Substitutions in a nanobody against a calcineurin-like phosphoesterase

The target, from a calcineurin-like phosphoesterase domain-containing protein: MKVCFWSDLHLGHANITKFRPIFSTMEEHDEFIMDTITSMKDKRTVFYILGDAFVSRNGLEKFEKLFSNVRTTLVLGNHDLEREGLSFKDLVGIVDNVQSLVKYKNFWLSHAPVHPGELRGKKNLHGHTHFELMGDPRYINVCVEYAKSPVRLEDIMSGKYTSQDKTSWMLNV

The starting nanobody: EVQLVESGGGLVQAGESLRLSCAASGSTSRINLMGWYRQPPGKQREGVAAILRGGIEIYAESVKGRFAISKANAKNTVYLQMNSLRPEDTAVYYCKVRQKKKNYWGQGTQVTVSS

Folding the sequences together gives this model.
Amino acid sequence: MKVCFWSDLHLGHANITKFRPIFSTMEEHDEFIMDTITSMKDKRTVFYILGDAFVSRNGLEKFEKLFSNVRTTLVLGNHDLEREGLSFKDLVGIVDNVQSLVKYKNFWLSHAPVHPGELRGKKNLHGHTHFELMGDPRYINVCVEYAKSPVRLEDIMSGKYTSQDKTSWMLNV
Amino acid sequence: EVQLVESGGGLVQAGESLRLSCAASGSTSRINLMGWYRQPPGKQREGVAAILRGGIEIYAESVKGRFAISKANAKNTVYLQMNSLRPEDTAVYYCKVRQKKKNYWGQGTQVTVSS
């Protein structure tokens, strides 16, 4: 069983190239995300998506195509249900779980970073901050801006993936 | 095609500042990224800082807080303000422009920081 984390996919975000301008169009951006996920999917892979996975009904349709037949937990972000009348009812049958804050092994899983006083000896896998780092090694940023592909749990546990000494891969395209 | 003209390199002492500039000309519509990259002696070229279309700034962690990138949009010119320079910043600094998935590079300018 392989466990993977990614965050802030922003599928179906019409203005995404304003924020990720290494992509020339929304469709180029979304294709990159979808191809990357598809290359990693199998029956033994579990995904935790730490929010802001889609920002429109078109994005939700792409998200559904990606995560059908693969175990997925969506940790809600501030944009997932923000627009076009989207609600948690639209997520029924798409993901295995929808949650807001998850305790997973020695980690908190959340969309935004949790308050330092609430870590209580755990690390925090999070999204939301995009190009910004917390400056504290207990926080692990798994946004697309820092992770070119879903981050494997084993890479986090071994120290192969950290966000604190990391430059965004988008600088080097 | 895009042509790049770099300036501002030189020799300085540790702790001093330099400002690099790079003017882009030619077919400059819809530039997605303008940035600075450096090649230290005997090492591979590495990213330093870039400014994306829309104003987002990206920095290598080693230069955060010391270097500042900025852009004069009317002139298609990008600047790198390098403060608190260290001997480890010694490198040839290259300007890059990214347009439609293609990268254009300047010829490079030497920055040497002595202790």

The site combined the target's Phe19, Pro21 and helical Glu28 with Phe131 and the C-terminal stretch from Asp165 to Val173. The nanobody's Asn32, Leu52 and Arg53 gathered around target Pro21, while its CDR2 residues Ile56 and Ile58 covered a hydrophobic surface of target Phe19, Phe131, Met170 and Leu171. Framework residues followed the C-terminal stretch, and CDR3 reached target Val173 and Glu28. All structures and outcomes described here were computed, and none was measured at the bench.

1. Aspartate in place of Asn32, with tyrosine in place of Lys101, was predicted to diminish affinity. Asp32 gave up the hydrogen bond to the backbone of target Pro21. Tyr101 traded a salt bridge with target Glu28 for contacts with target Thr17, Phe23 and Ser24, which apparently did not cover the combined losses.

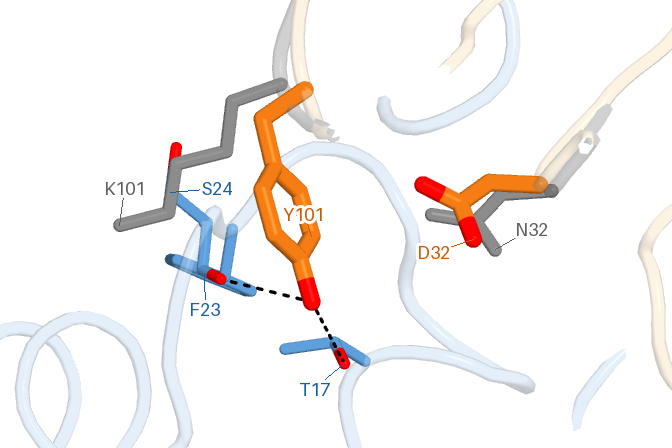
Asp32 and Tyr101 (orange) near target Thr17, Phe23 and Ser24 (blue), with the old side chains (gray) laid onto the new pose. The close-ups each come from a single predicted structure, whose polar contacts are dashed; only those that persist from model to model count as bonds in the text.

2. The mutant with phenylalanine in place of Ile58 was expected to bind far less avidly than the working design. Isoleucine had nestled against target Phe131, Met170 and Leu171, whereas the mutant could not be placed reliably. The ring was probably too bulky for that space.

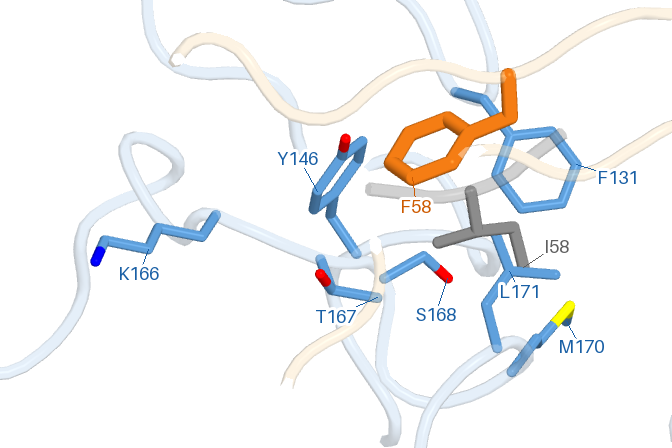
Phenylalanine in place of Ile58, with target Phe131, Met170 and Leu171.

3. Relative to the working design, valine in place of Leu33 and glutamate in place of Ile56 made the modelled interaction much weaker. No convincing complex emerged. Leu33 had only grazed target Met170, but Ile56 had lain against target Phe19 and Phe131. A carboxylate would suit those rings poorly, although neither substitution was tested alone.

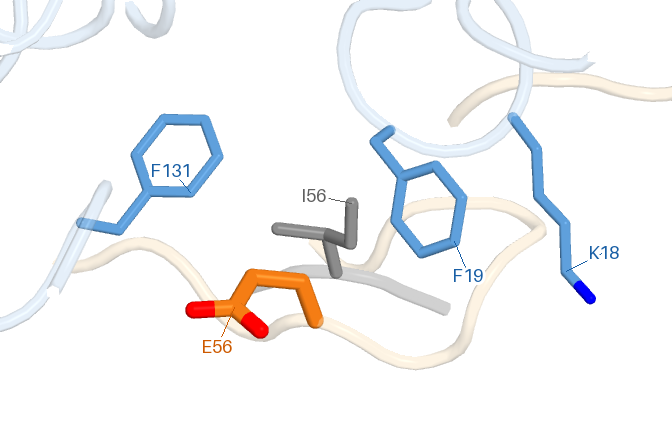
Glutamate in place of Ile56, with target Lys18, Phe19 and Phe131.

4. Valine in place of Ile58 seemed to lower the predicted affinity. It still met target Phe131 and Leu171 but no longer reached Met170, suggesting that isoleucine's extra carbon filled useful space.

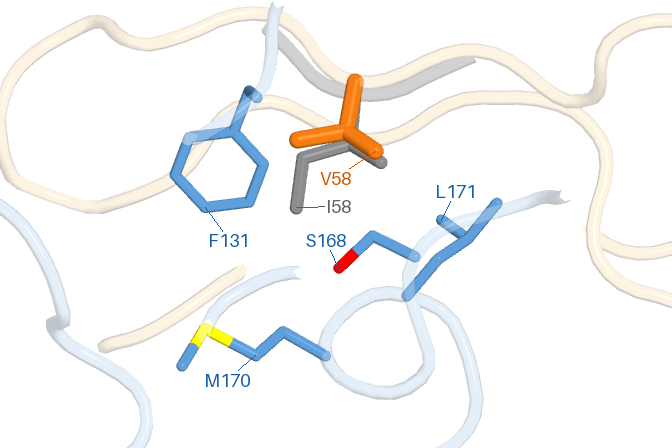
Valine in place of Ile58, with target Phe131, Met170 and Leu171.

5. The mutant with threonine in place of Arg53 and phenylalanine in place of Ile58 was predicted to bind much less avidly than the working design. Arg53 had rested on target Pro21, but threonine's effect could not be read without a dependable structure. Phe58 alone had already produced a similar loss.

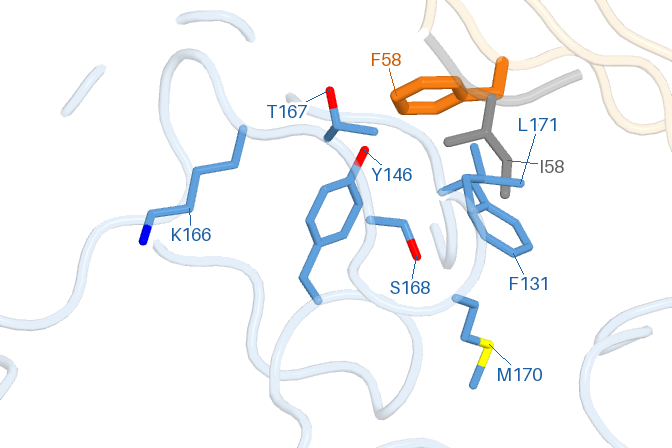
Phenylalanine in place of Ile58, among target Phe131, Tyr146, Met170 and Leu171.

6. Compared with the working design, lysine in place of Ile58 made the computed interaction far weaker. The binding geometry became uncertain, plausibly because burying a charge among target Phe131, Met170 and Leu171 would be costly.

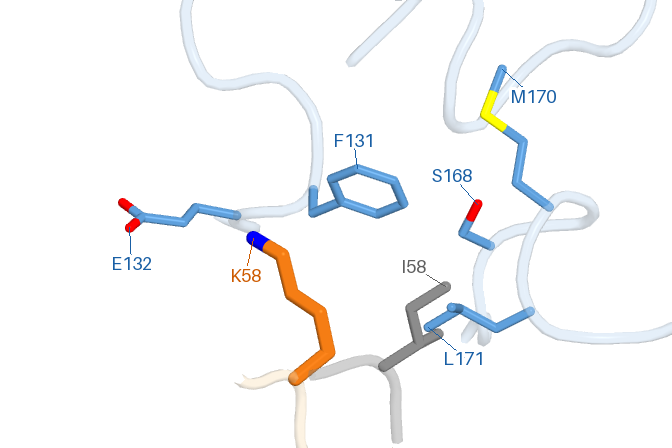
Lysine in place of Ile58, with target Phe131, Glu132, Met170 and Leu171.

7. Glycine in place of Arg53 was predicted to reduce affinity. Where arginine had pressed against target Pro21, glycine merely brushed that proline and target Lys18. Lost packing or a more flexible CDR2 could have been responsible.

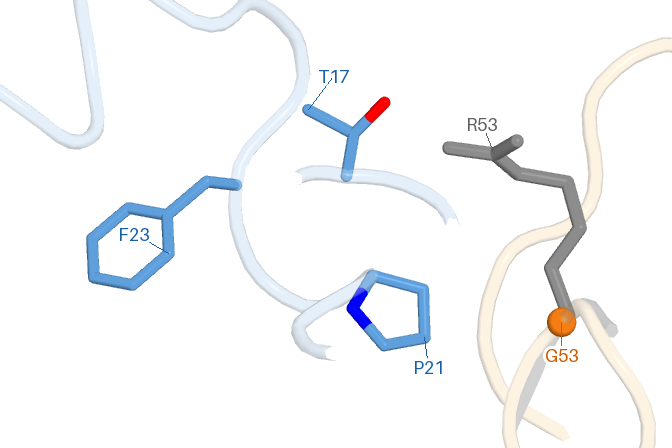
Glycine in place of Arg53, with target Thr17, Pro21 and Phe23.

8. The mutant carrying only tyrosine in place of Lys101 was expected to bind less avidly than the working design. The ring settled on target Ser24, and the salt bridge to target Glu28 disappeared. CDR3 made new hydrogen bonds elsewhere, but its Asn103 let go of target Val173, and the exchange was apparently unfavorable.

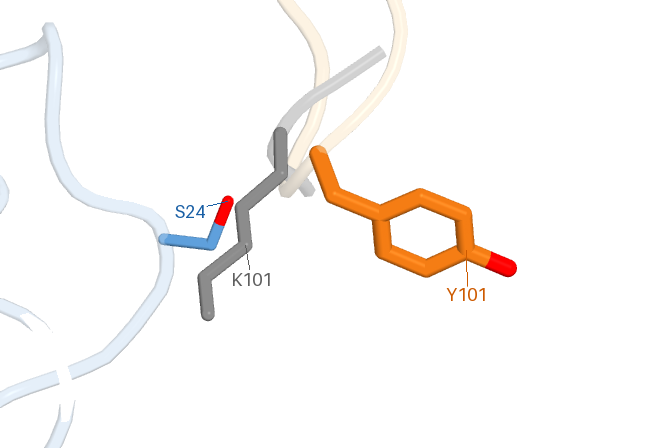
Tyrosine in place of Lys101 near target Ser24, with the old binder laid onto the new pose.

9. Relative to the working design, valine in place of Tyr59 and arginine in place of Lys101 made the predicted interaction much stronger. Arg101 kept the salt bridge to target Glu28 and also paired with Glu31, a helical turn away, as a broad guanidinium group can. Position 59 stayed marginal to the interface, and the nanobody's Ile56 gained contact with target Pro21. The credit could not be divided, and both substitutions entered the working design.

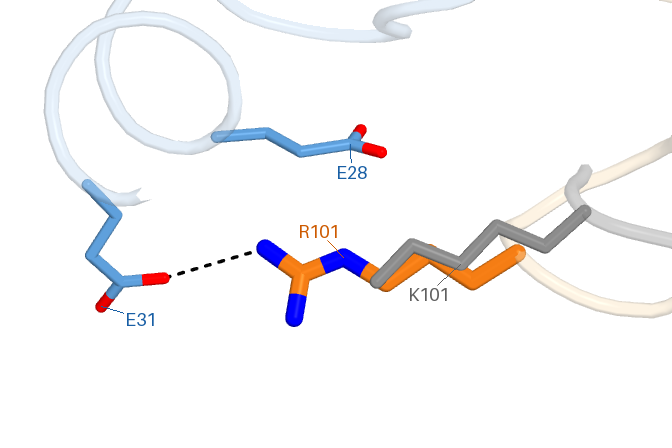
Arginine in place of Lys101, with target Glu28 and Glu31.

10. Tyrosine in place of Arg98 seemed to enhance the computed affinity. It retained contact with target Val173 and added target Ile22, so a ring probably suited these aliphatic neighbors better than a charged side chain. Tyr98 was carried forward.

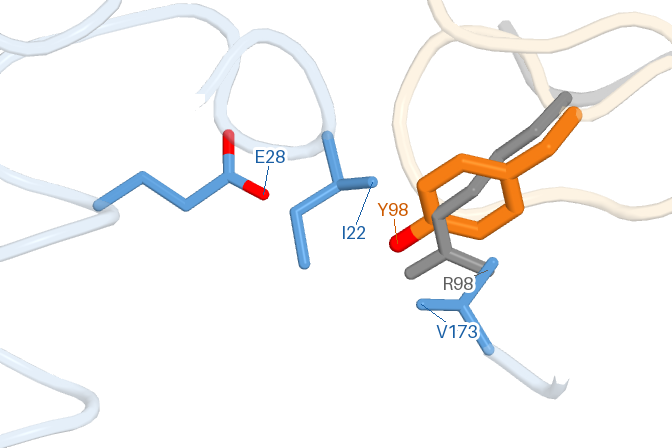
Tyrosine in place of Arg98, with target Ile22, Glu28 and Val173.

11. The mutant with threonine in place of Arg53 was expected to bind about as well as the working design. By now Arg53 was hydrogen-bonded to the backbone of target Thr17 and Pro21. Threonine lost those bonds but still leaned on the proline. Taken with the glycine result, this suggested that packing mattered more than the bonds. Arg53 stayed.

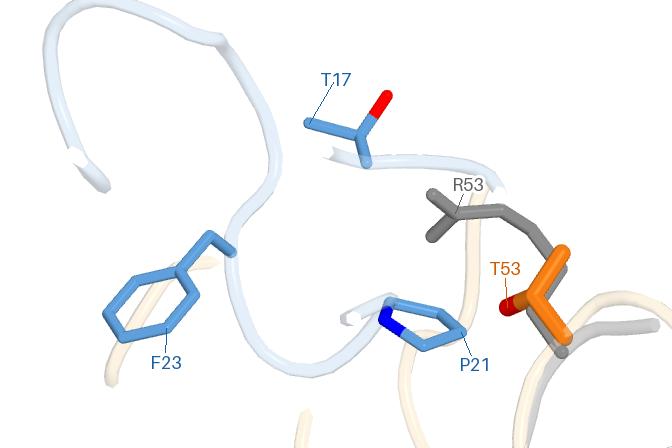
Threonine in place of Arg53, with target Thr17, Pro21 and Phe23.

12. Against the working design, glutamine in place of Leu52 and alanine in place of Lys96 made the modelled interaction far weaker. The mutant had no trustworthy placement. Leu52 had covered target Pro21 and Ile22, and Lys96 had hydrogen-bonded to the backbone of target Val173. Either the added polarity or the missing amine could have done the damage.

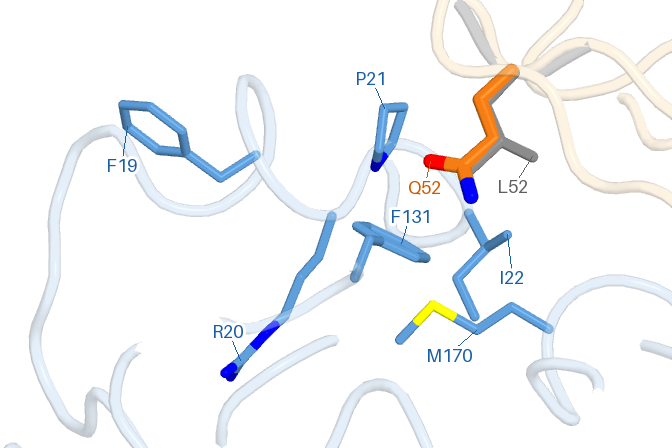
Glutamine in place of Leu52, laid onto the earlier pose, with target Phe19, Pro21 and Ile22.

13. Leucine in place of Arg101 was predicted to leave affinity essentially intact. Leucine only skimmed target Glu28, and the salt bridges to it and target Glu31 were gone. They therefore looked dispensable here, a caution against crediting them with the gain in mutant 9. The working design kept Arg101.

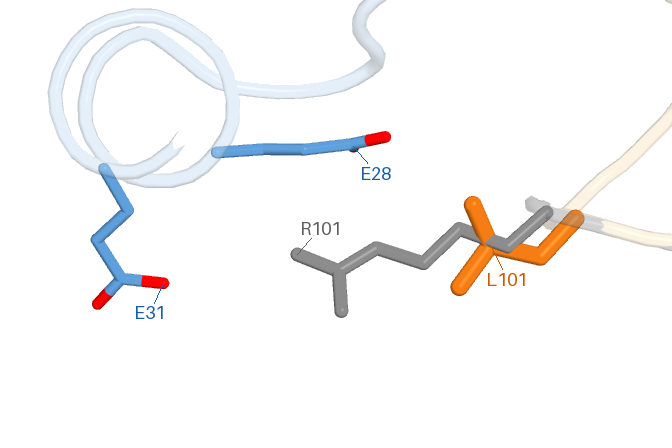
Leucine in place of Arg101, with target Glu28 and Glu31.

14. The mutant with leucine in place of Lys96 was expected to bind far less avidly than the working design. Leucine could not donate the hydrogen bond to target Val173. The nanobody shifted, its Asn32 changed partners, and its Tyr37 lost its packing against target Leu171. Lysine's amine thus appeared to anchor the end of the target chain.

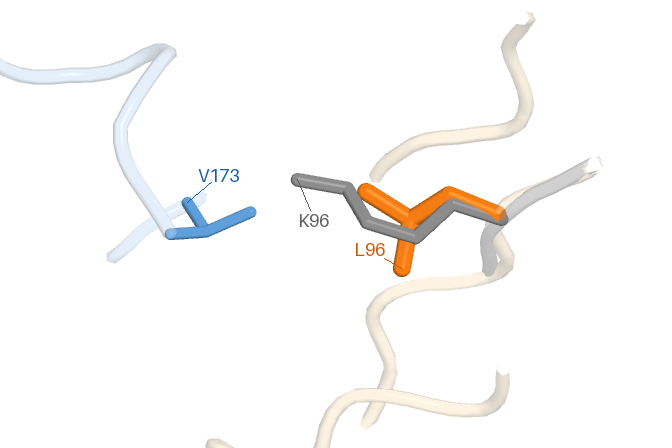
Leucine in place of Lys96 near target Val173, with the old binder laid onto the new pose.

15. Relative to the working design, phenylalanine in place of Arg101 made the computed interaction much weaker. The ring lay against target Glu28 without salt bridges. Since leucine had shed those harmlessly, the contacts did not explain the drop, though tyrosine's earlier result also pointed to a poor fit for aromatic rings.

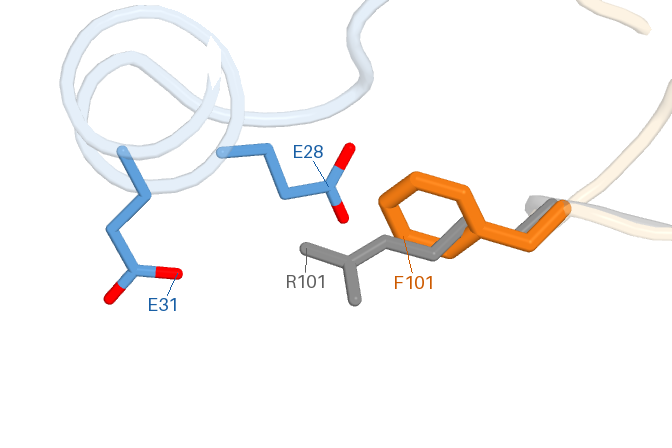
Phenylalanine in place of Arg101, with target Glu28 and Glu31.

16. Valine in place of Ile58, with glycine in place of Arg101, was predicted to diminish affinity sharply. Val58 kept target Phe131 but lost Ser168, Met170 and Leu171. Gly101 made no lasting contact, and the nanobody's Tyr98 came away from target Ile22. Thinner packing in both regions probably contributed.

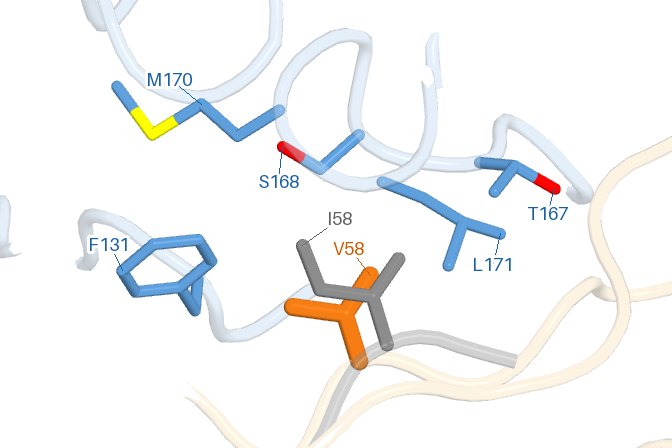
Valine in place of Ile58, with target Phe131, Ser168, Met170 and Leu171.

17. The mutant with arginine in place of Asn32 and tryptophan in place of Leu33 was expected to bind much less avidly than the working design. No credible arrangement was found. Asn32 had hydrogen-bonded to target Pro21 and Ser24, while Leu33 had sat just within reach of target Ile22, Met170, Leu171 and Val173. Either larger side chain may have crowded the interface.

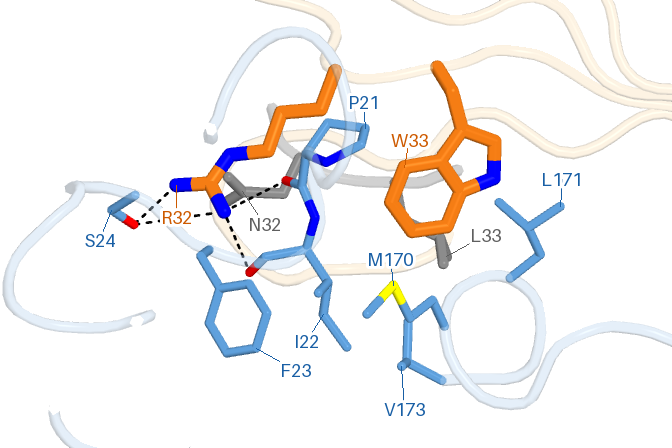
Arginine in place of Asn32 and tryptophan in place of Leu33, with target Pro21, Ile22, Ser24 and Met170.

The best design was mutant 10, which carried Val59, Tyr98 and Arg101 and had a confidently modelled interface. It was predicted to bind far more strongly than the starting nanobody.

Its sequence: EVQLVESGGGLVQAGESLRLSCAASGSTSRINLMGWYRQPPGKQREGVAAILRGGIEIVAESVKGRFAISKANAKNTVYLQMNSLRPEDTAVYYCKVYQKRKNYWGQGTQVTVSS

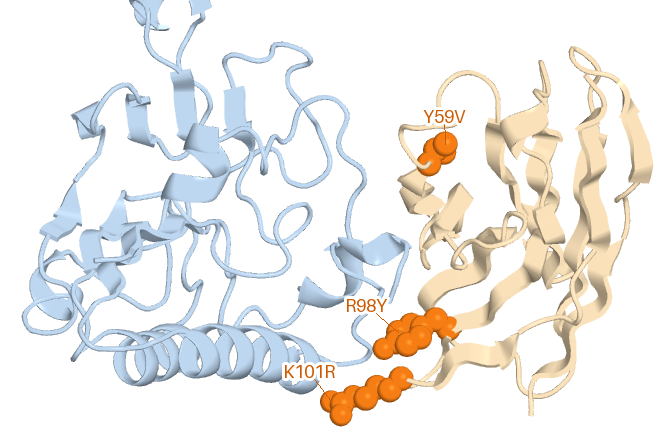
The final complex, with the target pale blue, the nanobody pale orange and the substituted side chains as orange spheres.

The predictions favored a binder with closely fitted hydrophobic side chains and hydrogen bonds to the target's backbone. The clearest preferences were isoleucine at binder position 58, against target Phe131, Met170 and Leu171, and lysine at 96, bonded to target Val173. Tyrosine at 98 helped, apparently by spanning target Ile22 and Val173. The binder's Asn32, Tyr37, Leu52 and Ile56 also held contacts throughout the working designs, though none was tested alone. Position 53 accepted arginine or threonine against target Pro21. Val59 and Arg101 were favored as a pair, yet leucine served about equally at 101. The predictions argued against aromatic, charged or shorter residues at 58, loss of the amine at 96, glycine at 53 and aromatic rings at 101.